The target is Immunity protein 45 domain-containing protein.

Target sequence: MVKLIDFKENNICRGMVLRCKGKYPYEAIVDFLVCETPDSGAKTFQLIVISGFKAGAKYYQFPEESLPKDRSRYGLSTYWLRDNWYKYGYIDCPLEDVYIYESQVPTKFEL

Starting binder: SLEFLEKLAGFDPEENPELFIQMVVVELIEEIRKEKGMKKLPPEKFREIRKEARDRLEDVEVEDIIAEAQKILEKKVSAAQ

This is the structural model for those sequences.
Amino acid sequence: MVKLIDFKENNICRGMVLRCKGKYPYEAIVDFLVCETPDSGAKTFQLIVISGFKAGAKYYQFPEESLPKDRSRYGLSTYWLRDNWYKYGYIDCPLEDVYIYESQVPTKFEL
Amino acid sequence: SLEFLEKLAGFDPEENPELFIQMVVVELIEEIRKEKGMKKLPPEKFREIRKEARDRLEDVEVEDIIAEAQKILEKKVSAAQ
């Protein structure tokens, strides 16, 4: 897990998680899953809460400029997200306190 | 505006009022700024206005959120430049 400001990949793929400091109505830590937006004409991304009692709640759908200008690249632009967190990010967590990680869902099933 | 209303399409304010407030506030700041011919707000000022409007709107009835947000943000955005 690294700070978003230190994340080295040019793009953030669906399934990555943004870990934030939280305030009411969220817990002290709130995790946002980066998800595709199936009804978006531009196929942008949205955040869905995956932590605490608000898990499942839709947070925000990012605008088309959040996507790479090179449309052969997949994912949310890391540069755009950092530059625009003040506007589209979770208001109670400043950019410098945001962490990013890949979801740690167990992939082994034992009978 | 019609563009503003279209961006709100698909949001259910009764289901997710805190998310609805955040979307309404962001979109109205930009709409008012553009209507007045203002340059982009500094990031720190934008965050400050978002936070204050959210705090004042959290107890507002859902059907009144847009009208109340308009009132608050007309004053706050205009005062910023």
């Amino acid at each position: 897990m690294v700070k978003l400001i230190d994340f080295k990949e040019n793009n953030i793929c669906r399934g990555m998680v943004l870990r934030c400091k939280g305030k009411y109505p969220y817990e002290a830590i709130v995790d946002f899953l980066v998800c595709e937006t199936p009804d978006s004409g531009a196929k942008t991304f949205q955040l869905i809460v995956i932590s605490g009692f608000k898990a499942g709640a839709k947070y925000y759908q990012f605008p088309e400029e959040s996507l790479p200008k090179d449309r052969s690249r997949y994912g949310l632009s890391t540069y755009w997200l950092r530059d625009n967190w003040y506007k589209y990010g979770y208001i109670d967590c400043p950019l410098e306190d945001v962490y990013i990680y890949e979801s740690q869902v167990p992939t082994k099933f034992e009978l | 505006s019609l563009e503003f209303l279209e961006k709100l399409a698909g949001f259910d304010p009764e289901e997710n009022p805190e998310l609805f407030i955040q979307m309404v506030v962001v979109e109205l700041i930009e709409e008012i700024r553009k209507e007045k011919g203002m340059k982009k707000l500094p990031p720190e000022k934008f965050r400050e206005i978002r936070k204050e409007a959210r705090d004042r709107l959290e107890d507002v009835e859902v059907e009144d959120i847009i009208a109340e947000a308009q009132k608050i943000l007309e004053k706050k955005v205009s005062a910023a430049q």

Every structure and outcome here is a computed prediction, untested by experiment.

## Trial 1

The starting binder is our template, the design to beat. Its Glu18 touches the target's Pro25 and forms a salt bridge with Lys54, while its Phe46 rests against the target's Tyr86 and Lys87. After Glu18→Phe and Phe46→Met, does predicted binding go down?

Result: Yes, sharply, and no reliable pose emerges. Losing a charge pair and an aromatic contact could each contribute.

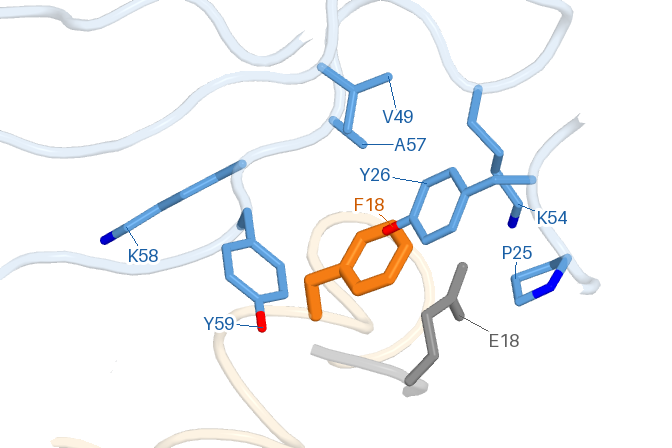
Glu18→Phe on the earlier pose near target Pro25 and Lys54, with old side chains gray, new ones orange and target residues blue. The close-ups each come from a single predicted structure, whose polar contacts are dashed; the text goes by what most predictions agree on, which may be fewer bonds.

## Trial 2

Next come Met23→Phe, Glu27→Met, Glu30→Lys and Phe46→Leu. Met23 contacts the target's Tyr60, which Glu27 only grazes; Glu30 pairs with the target's Lys87, beside Phe46. Is the variant a weaker or stronger predicted partner?

Result: Much weaker, it appears, with its placement uncertain. Turning an attractive charge pair into two facing lysines is one plausible cause.

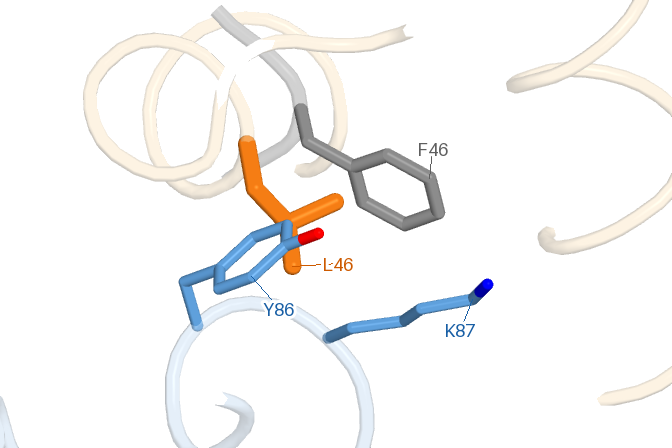
Phe46→Leu on the earlier pose, beside target Tyr86 and Lys87.

## Trial 3

Binder Arg47 and Arg50 hydrogen-bond to the target's backbone, the first at Ile91, the second at Tyr86, Lys87 and Gly89. Val26 touches the target's Lys87, and Glu18 its Lys54. Would Glu18→Tyr, Val26→Asp, Arg47→Val and Arg50→Thr change predicted binding?

Result: Yes, it is far weaker, without a dependable pose. Valine and threonine probably cannot replace arginine's long reach and multiple hydrogen-bond donors.

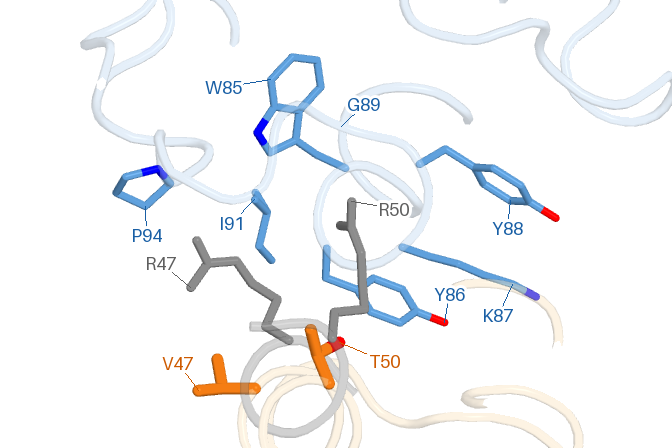
Arg50→Thr and Arg47→Val on the earlier pose, near target Tyr86, Lys87, Gly89 and Ile91.

## Trial 4

Binder Leu19 lies against the target's Lys58 and Tyr59, and Phe46 against its Tyr86 and Lys87. Following Leu19→Val and Phe46→Ser, how does the binder compare with the template?

Result: It is predicted to bind far worse and finds no convincing position. Both side chains shrink, probably sacrificing nonpolar packing on two helices at once.

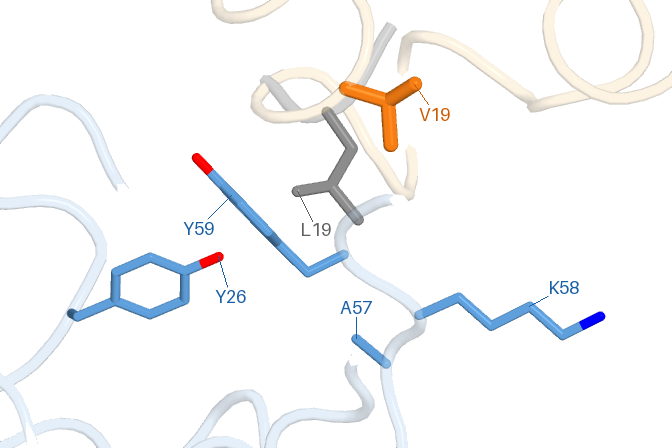
Leu19→Val beside target Lys58 and Tyr59.

## Trial 5

Binder Gln22 touches and hydrogen-bonds to the target's Tyr59, Phe46 meets its Tyr86 and Lys87, and Gly10 and Lys76 make no lasting contact. How do Gly10→Asp, Gln22→Asn, Phe46→Trp and Lys76→Leu alter the interaction?

Result: The predicted interaction is enhanced, and this becomes the template. Asn22 bonds to the backbone of the target's Tyr59 and touches Tyr60, while Trp46 keeps phenylalanine's partners. Asp10 and Leu76 remain unengaged. Binder Val26 gains the target's Tyr88, and Arg47 lets go of its Ile91. The shorter amide and broader ring may fit more snugly, but neither is tested alone.

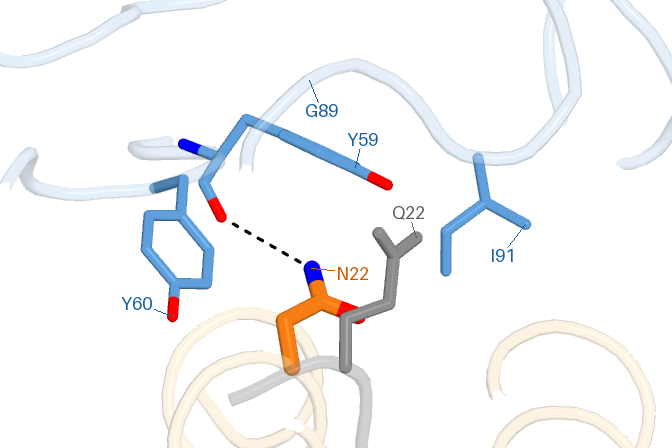
Gln22→Asn beside target Tyr59 and Tyr60.

## Trial 6

Binder Leu19 now contacts the target's Lys58 and Tyr60, and Arg50 retains its backbone bonds around the target's Lys87. After Leu19→Asn and Arg50→Leu, does predicted binding fall?

Result: Yes, steeply, leaving no trustworthy pose. The chemistry seems reversed: a polar group where nonpolar packing was, and a hydrocarbon where backbone oxygens need donors.

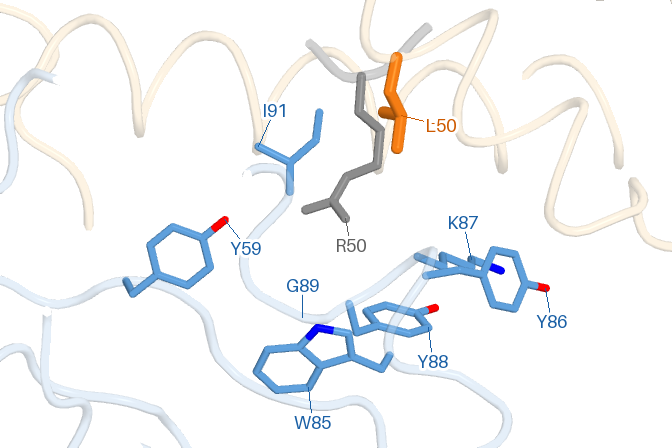
Arg50→Leu near target Tyr86, Lys87 and Gly89.

## Trial 7

Consider Leu19→Phe, Met23→Ala, Glu30→Lys and Arg50→Met. The first two positions touch the target's Tyr60, and the others engage its Lys87. Does this make a weaker or stronger predicted partner?

Result: Far weaker, it appears, and the binder shifts. Phe19 reaches the target's Tyr26, Phe32, Val49 and Tyr90, Ala23 still meets Tyr60, and Lys30 bonds to Tyr88. Met50 keeps only the target's Ile91. The new packing apparently cannot repay the lost salt bridge and backbone bonds.

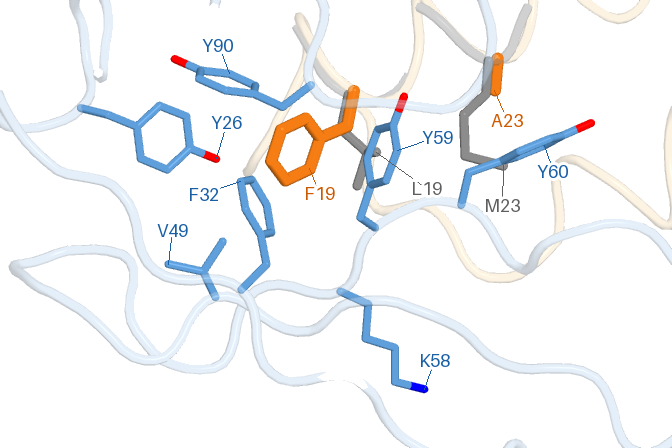
Leu19→Phe and Met23→Ala, with the old binder on the new pose, near target Tyr26, Phe32, Tyr60 and Tyr90.

## Trial 8

Binder Val26 sits among the target's Tyr60, Lys87 and Tyr88, and Arg50 bonds to the backbone nearby. Would Val26→Phe and Arg50→Pro leave predicted binding any different?

Result: Yes, much weaker, with no settled pose. Proline gives up those bonds and may disrupt the binder's third helix, while phenylalanine may crowd valine's niche.

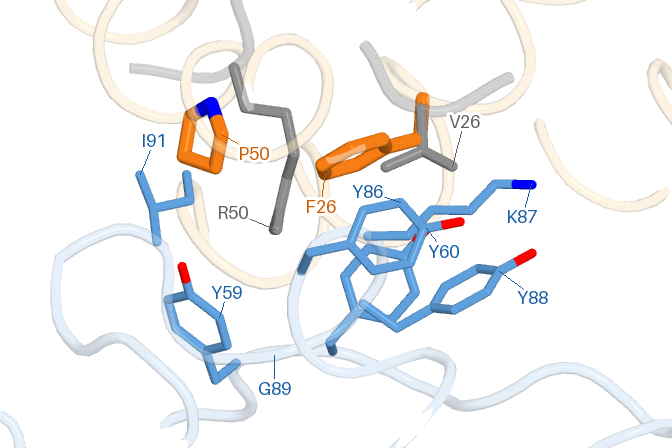
Arg50→Pro and Val26→Phe on the earlier pose, near target Tyr60, Lys87 and Tyr88.

## Trial 9

Binder Pro17, early in the second helix, and Lys75, in the fourth, have no regular target partners. Following Pro17→Lys and Lys75→Glu, how does the binder compare?

Result: It is predicted to bind better and becomes the template. Neither new residue engages the target, but binder Leu19 gains the target's Gln61 and Asn22 packs against its Tyr59, while the binder's Phe11 and Asn16 lose contacts. The effect seems indirect, perhaps a resettling of the second helix.

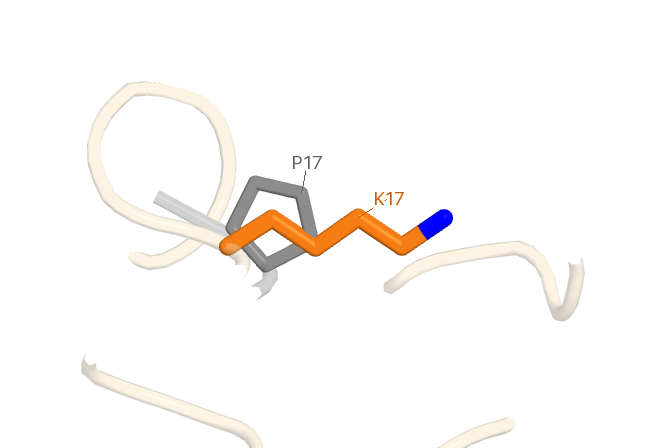
Pro17→Lys, with no target residue close enough to draw.

## Trial 10

Binder Leu2 and Val25 also lack steady target contacts. How do Leu2→Asp and Val25→Ile affect the interaction?

Result: The predicted interaction is greatly diminished. Both positions stay off the interface, yet binder Asn22 loses its bond and packing with the target's Tyr59, and Leu19 loses Gln61. Altered packing within the binder may be responsible.

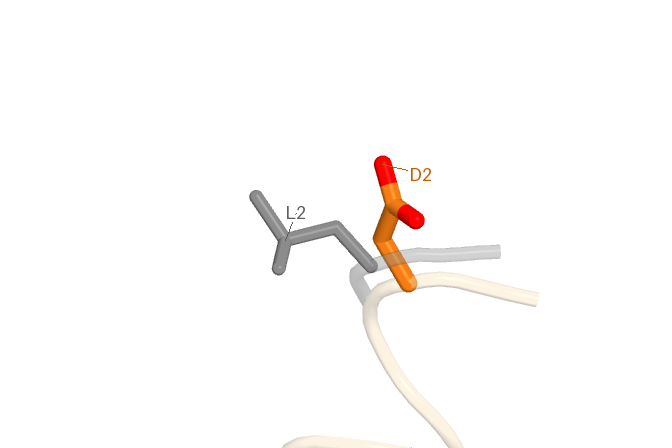
Leu2→Asp, with no target residue within drawing range.

## Trial 11

Binder Leu2 is off the interface, and Phe11 only brushes the target's Gln61. After Leu2→Asp and Phe11→Ile, does predicted binding go down?

Result: No, it stays about level, and the template stands. Ile11 lightly touches the target's Lys43 and Gln61, suggesting the ring adds little. Asp2, still unengaged, can apparently be tolerated, casting some suspicion on Val25→Ile in the previous trial.

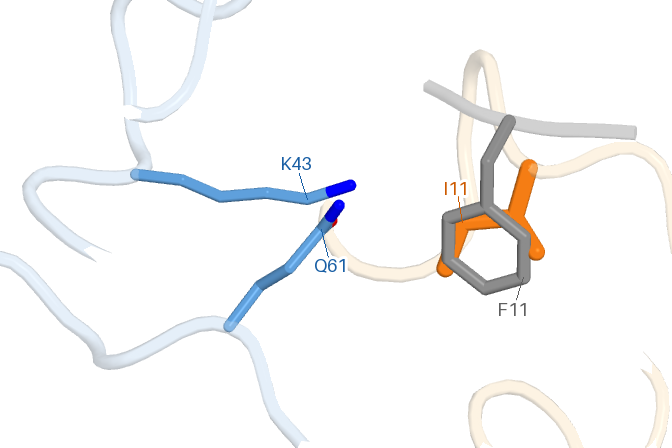
Phe11→Ile near target Lys43 and Gln61.

## Trial 12

Now Leu2→Asp is paired with Glu44→Lys in the third helix, and neither original residue holds the target. Is the variant a weaker or stronger predicted partner?

Result: Much weaker, it appears. Neither replacement makes a steady contact, so the contacts offer no explanation. Since Asp2 is tolerated in trial 11, the charge reversal is the likelier suspect.

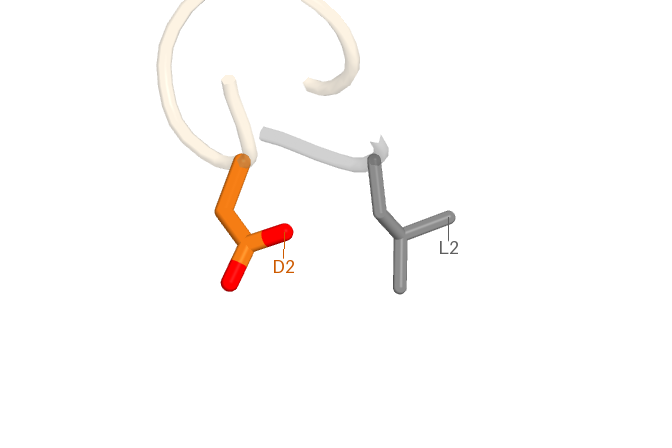
Leu2→Asp, with the old binder on the new pose and no target residue near enough to show.

## Trial 13

In this template, Asp10 forms a salt bridge with the target's Lys43, and Arg54 with its Asp92. Leu19 spans the target's Lys58 through Gln61, and Val26 meets its Tyr60, Lys87 and Tyr88. Would Asp10→Gln, Leu19→Val, Val26→Trp and Arg54→Phe change predicted binding?

Result: Yes, it weakens greatly, and the pose becomes unreliable. Two charge pairs are removed and two nonpolar side chains resized, any of which could matter.

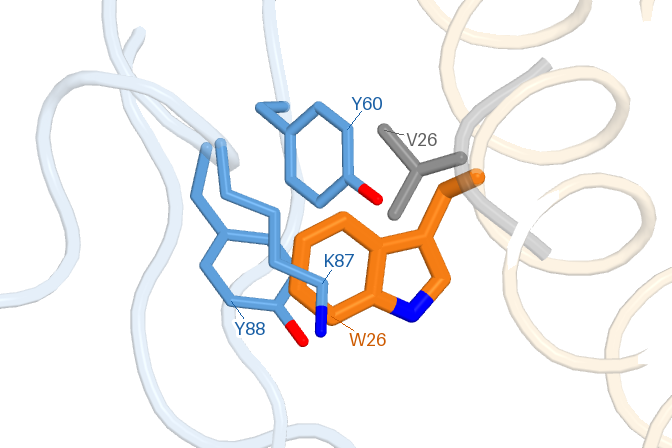
Val26→Trp on the earlier pose, among target Tyr60, Lys87 and Tyr88.

## Trial 14

Glu6 and Ala9, in the binder's first helix, have no steady hold on the target. Following Glu6→Ala and Ala9→Asp, how does the binder compare?

Result: It is predicted to bind comparably, so we keep the template. Neither new residue engages the target, and moving a negative charge along this helix seems to matter little.

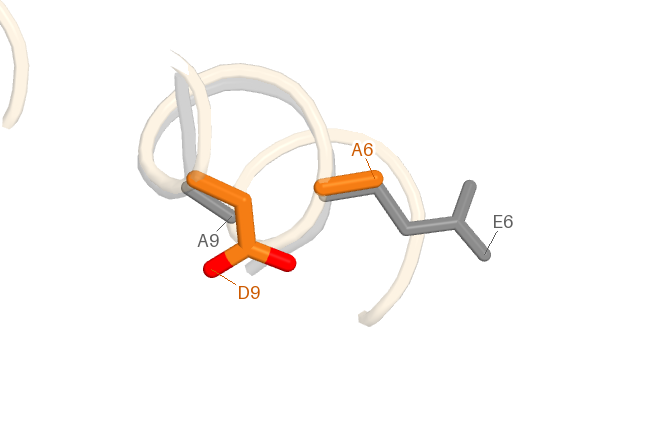
Ala9→Asp and Glu6→Ala, with no target residue close enough to draw.

## Trial 15

The backbone of binder Lys7 bonds to the target's Lys43. Leu19 covers the target's Lys58 through Gln61, Pro43 touches its Tyr86, and Arg50 bonds to its backbone. How do Lys7→Asp, Leu19→Phe, Pro43→Ile and Arg50→Lys alter the interaction?

Result: The predicted interaction is greatly diminished. Phe19 and Ile43 keep the same partners, but Asp7 disengages. Lys50 bonds to the target's Lys87 and Gly89 while missing Tyr86, hinting that positive charge alone cannot replace arginine's branched tip.

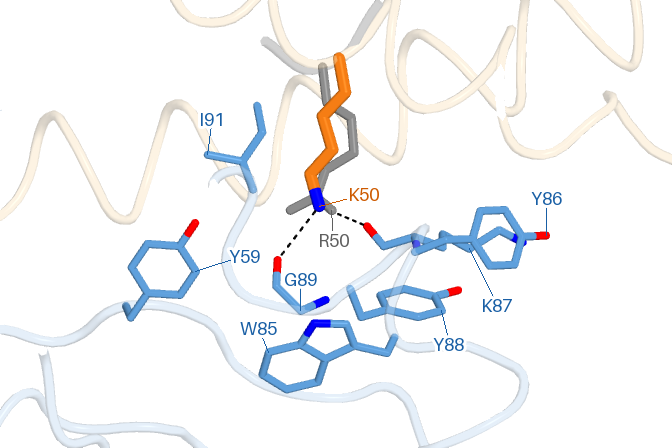
Arg50→Lys near target Tyr86, Lys87, Gly89 and Ile91.

## Trial 16

Binder Lys40, in a loop, and Ser78, in the last helix, make no lasting target contact. After Lys40→Pro and Ser78→Ala, does predicted binding drop?

Result: Yes, a long way. Neither replacement engages the target, but binder Asn22 releases the target's Tyr59 and Leu19 its Gln61, as in trial 10. How these distant mutations act is unclear.

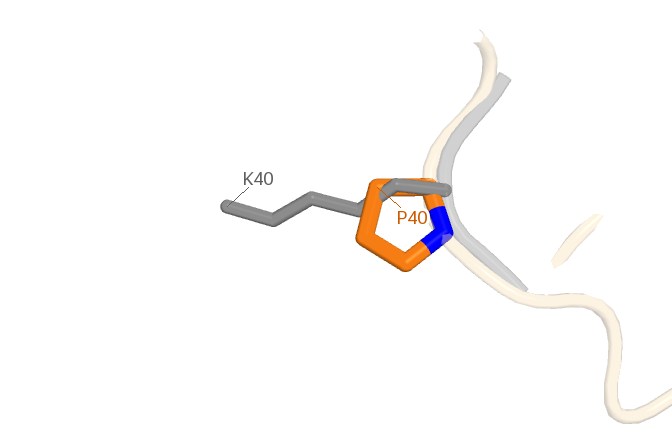
Lys40→Pro, with no target residue in drawing range.

## Trial 17

Glu63 and Ser78 both lie in the binder's last helix, without regular target partners. With Glu63→Ala and Ser78→Ala, is it a weaker or stronger predicted partner?

Result: Far weaker, it appears. The alanines stay unengaged, and although binder Arg47 gains the target's Pro94, the same Asn22 and Leu19 contacts vanish. Ser78→Ala, shared with the previous trial, is a suspect but is never tested alone.

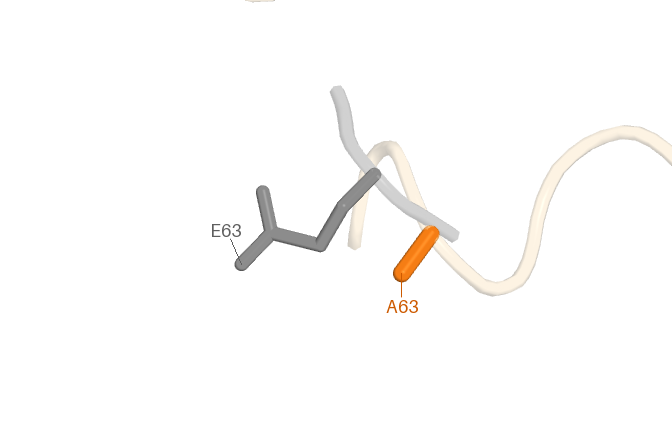
Glu63→Ala, with no target residue near enough to show.

## Trial 18

Binder Glu18 hydrogen-bonds to the target's Tyr26 and pairs with its Lys54, while Glu30 pairs with its Lys87. Phe11 grazes the target's Gln61, and Arg47 touches its Tyr86. Would Phe11→Leu, Glu18→Ser, Glu30→Gln and Arg47→Lys change predicted binding?

Result: Yes, it is much weaker, with no credible pose. Neutralizing both lysine-facing glutamates is a plausible reason.

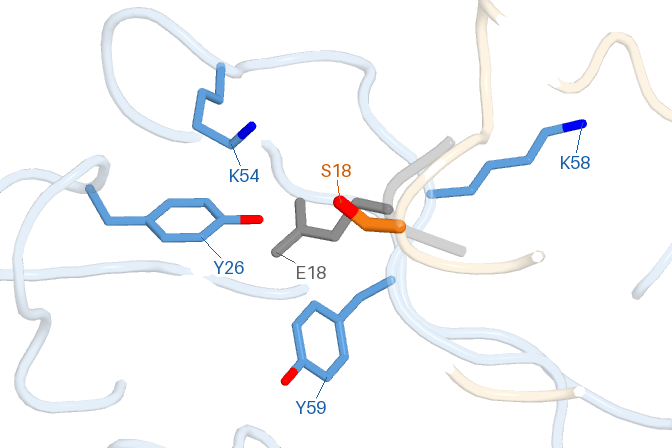
Glu18→Ser on the earlier pose, near target Tyr26, Lys54 and Tyr59.

## What this target wants

The best design is the template from trial 9, carrying Gly10→Asp, Pro17→Lys, Gln22→Asn, Phe46→Trp, Lys75→Glu and Lys76→Leu. It is predicted to bind far better than the starting binder, with a confidently modelled interface.

Final binder: SLEFLEKLADFDPEENKELFINMVVVELIEEIRKEKGMKKLPPEKWREIRKEARDRLEDVEVEDIIAEAQKILEELVSAAQ

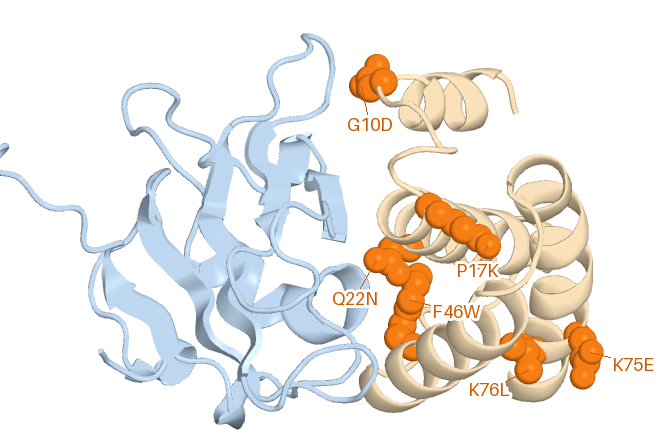
The final complex, with the target pale blue, the binder pale orange and side chains changed from the start as orange spheres.

Because mutations always come in groups, each position's role is an inference. On the binder's second helix, the predictions favor moderately sized nonpolar side chains, Leu19, Met23 and Val26, against the target's Lys58 through Gln61 and Tyr88, with Asn22 bonding to the backbone of the target's Tyr59. On the third helix, they favor an aromatic residue at 46 against the target's Tyr86 and Lys87, and arginine at 50 for the backbone there. Complementary charges surround this core: binder Asp10, Glu18 and Glu30 meet the target's Lys43, Lys54 and Lys87, and binder Arg54 meets its Asp92.

The predictions argue against replacing Arg50, even with lysine, removing those charges, changing Leu19, enlarging Val26 or giving up the ring at 46. Binder positions 6, 9 and 11 look more forgiving, but distance from the target is no guarantee: remote mutations can accompany large predicted losses, often as Asn22 slips from the target's Tyr59.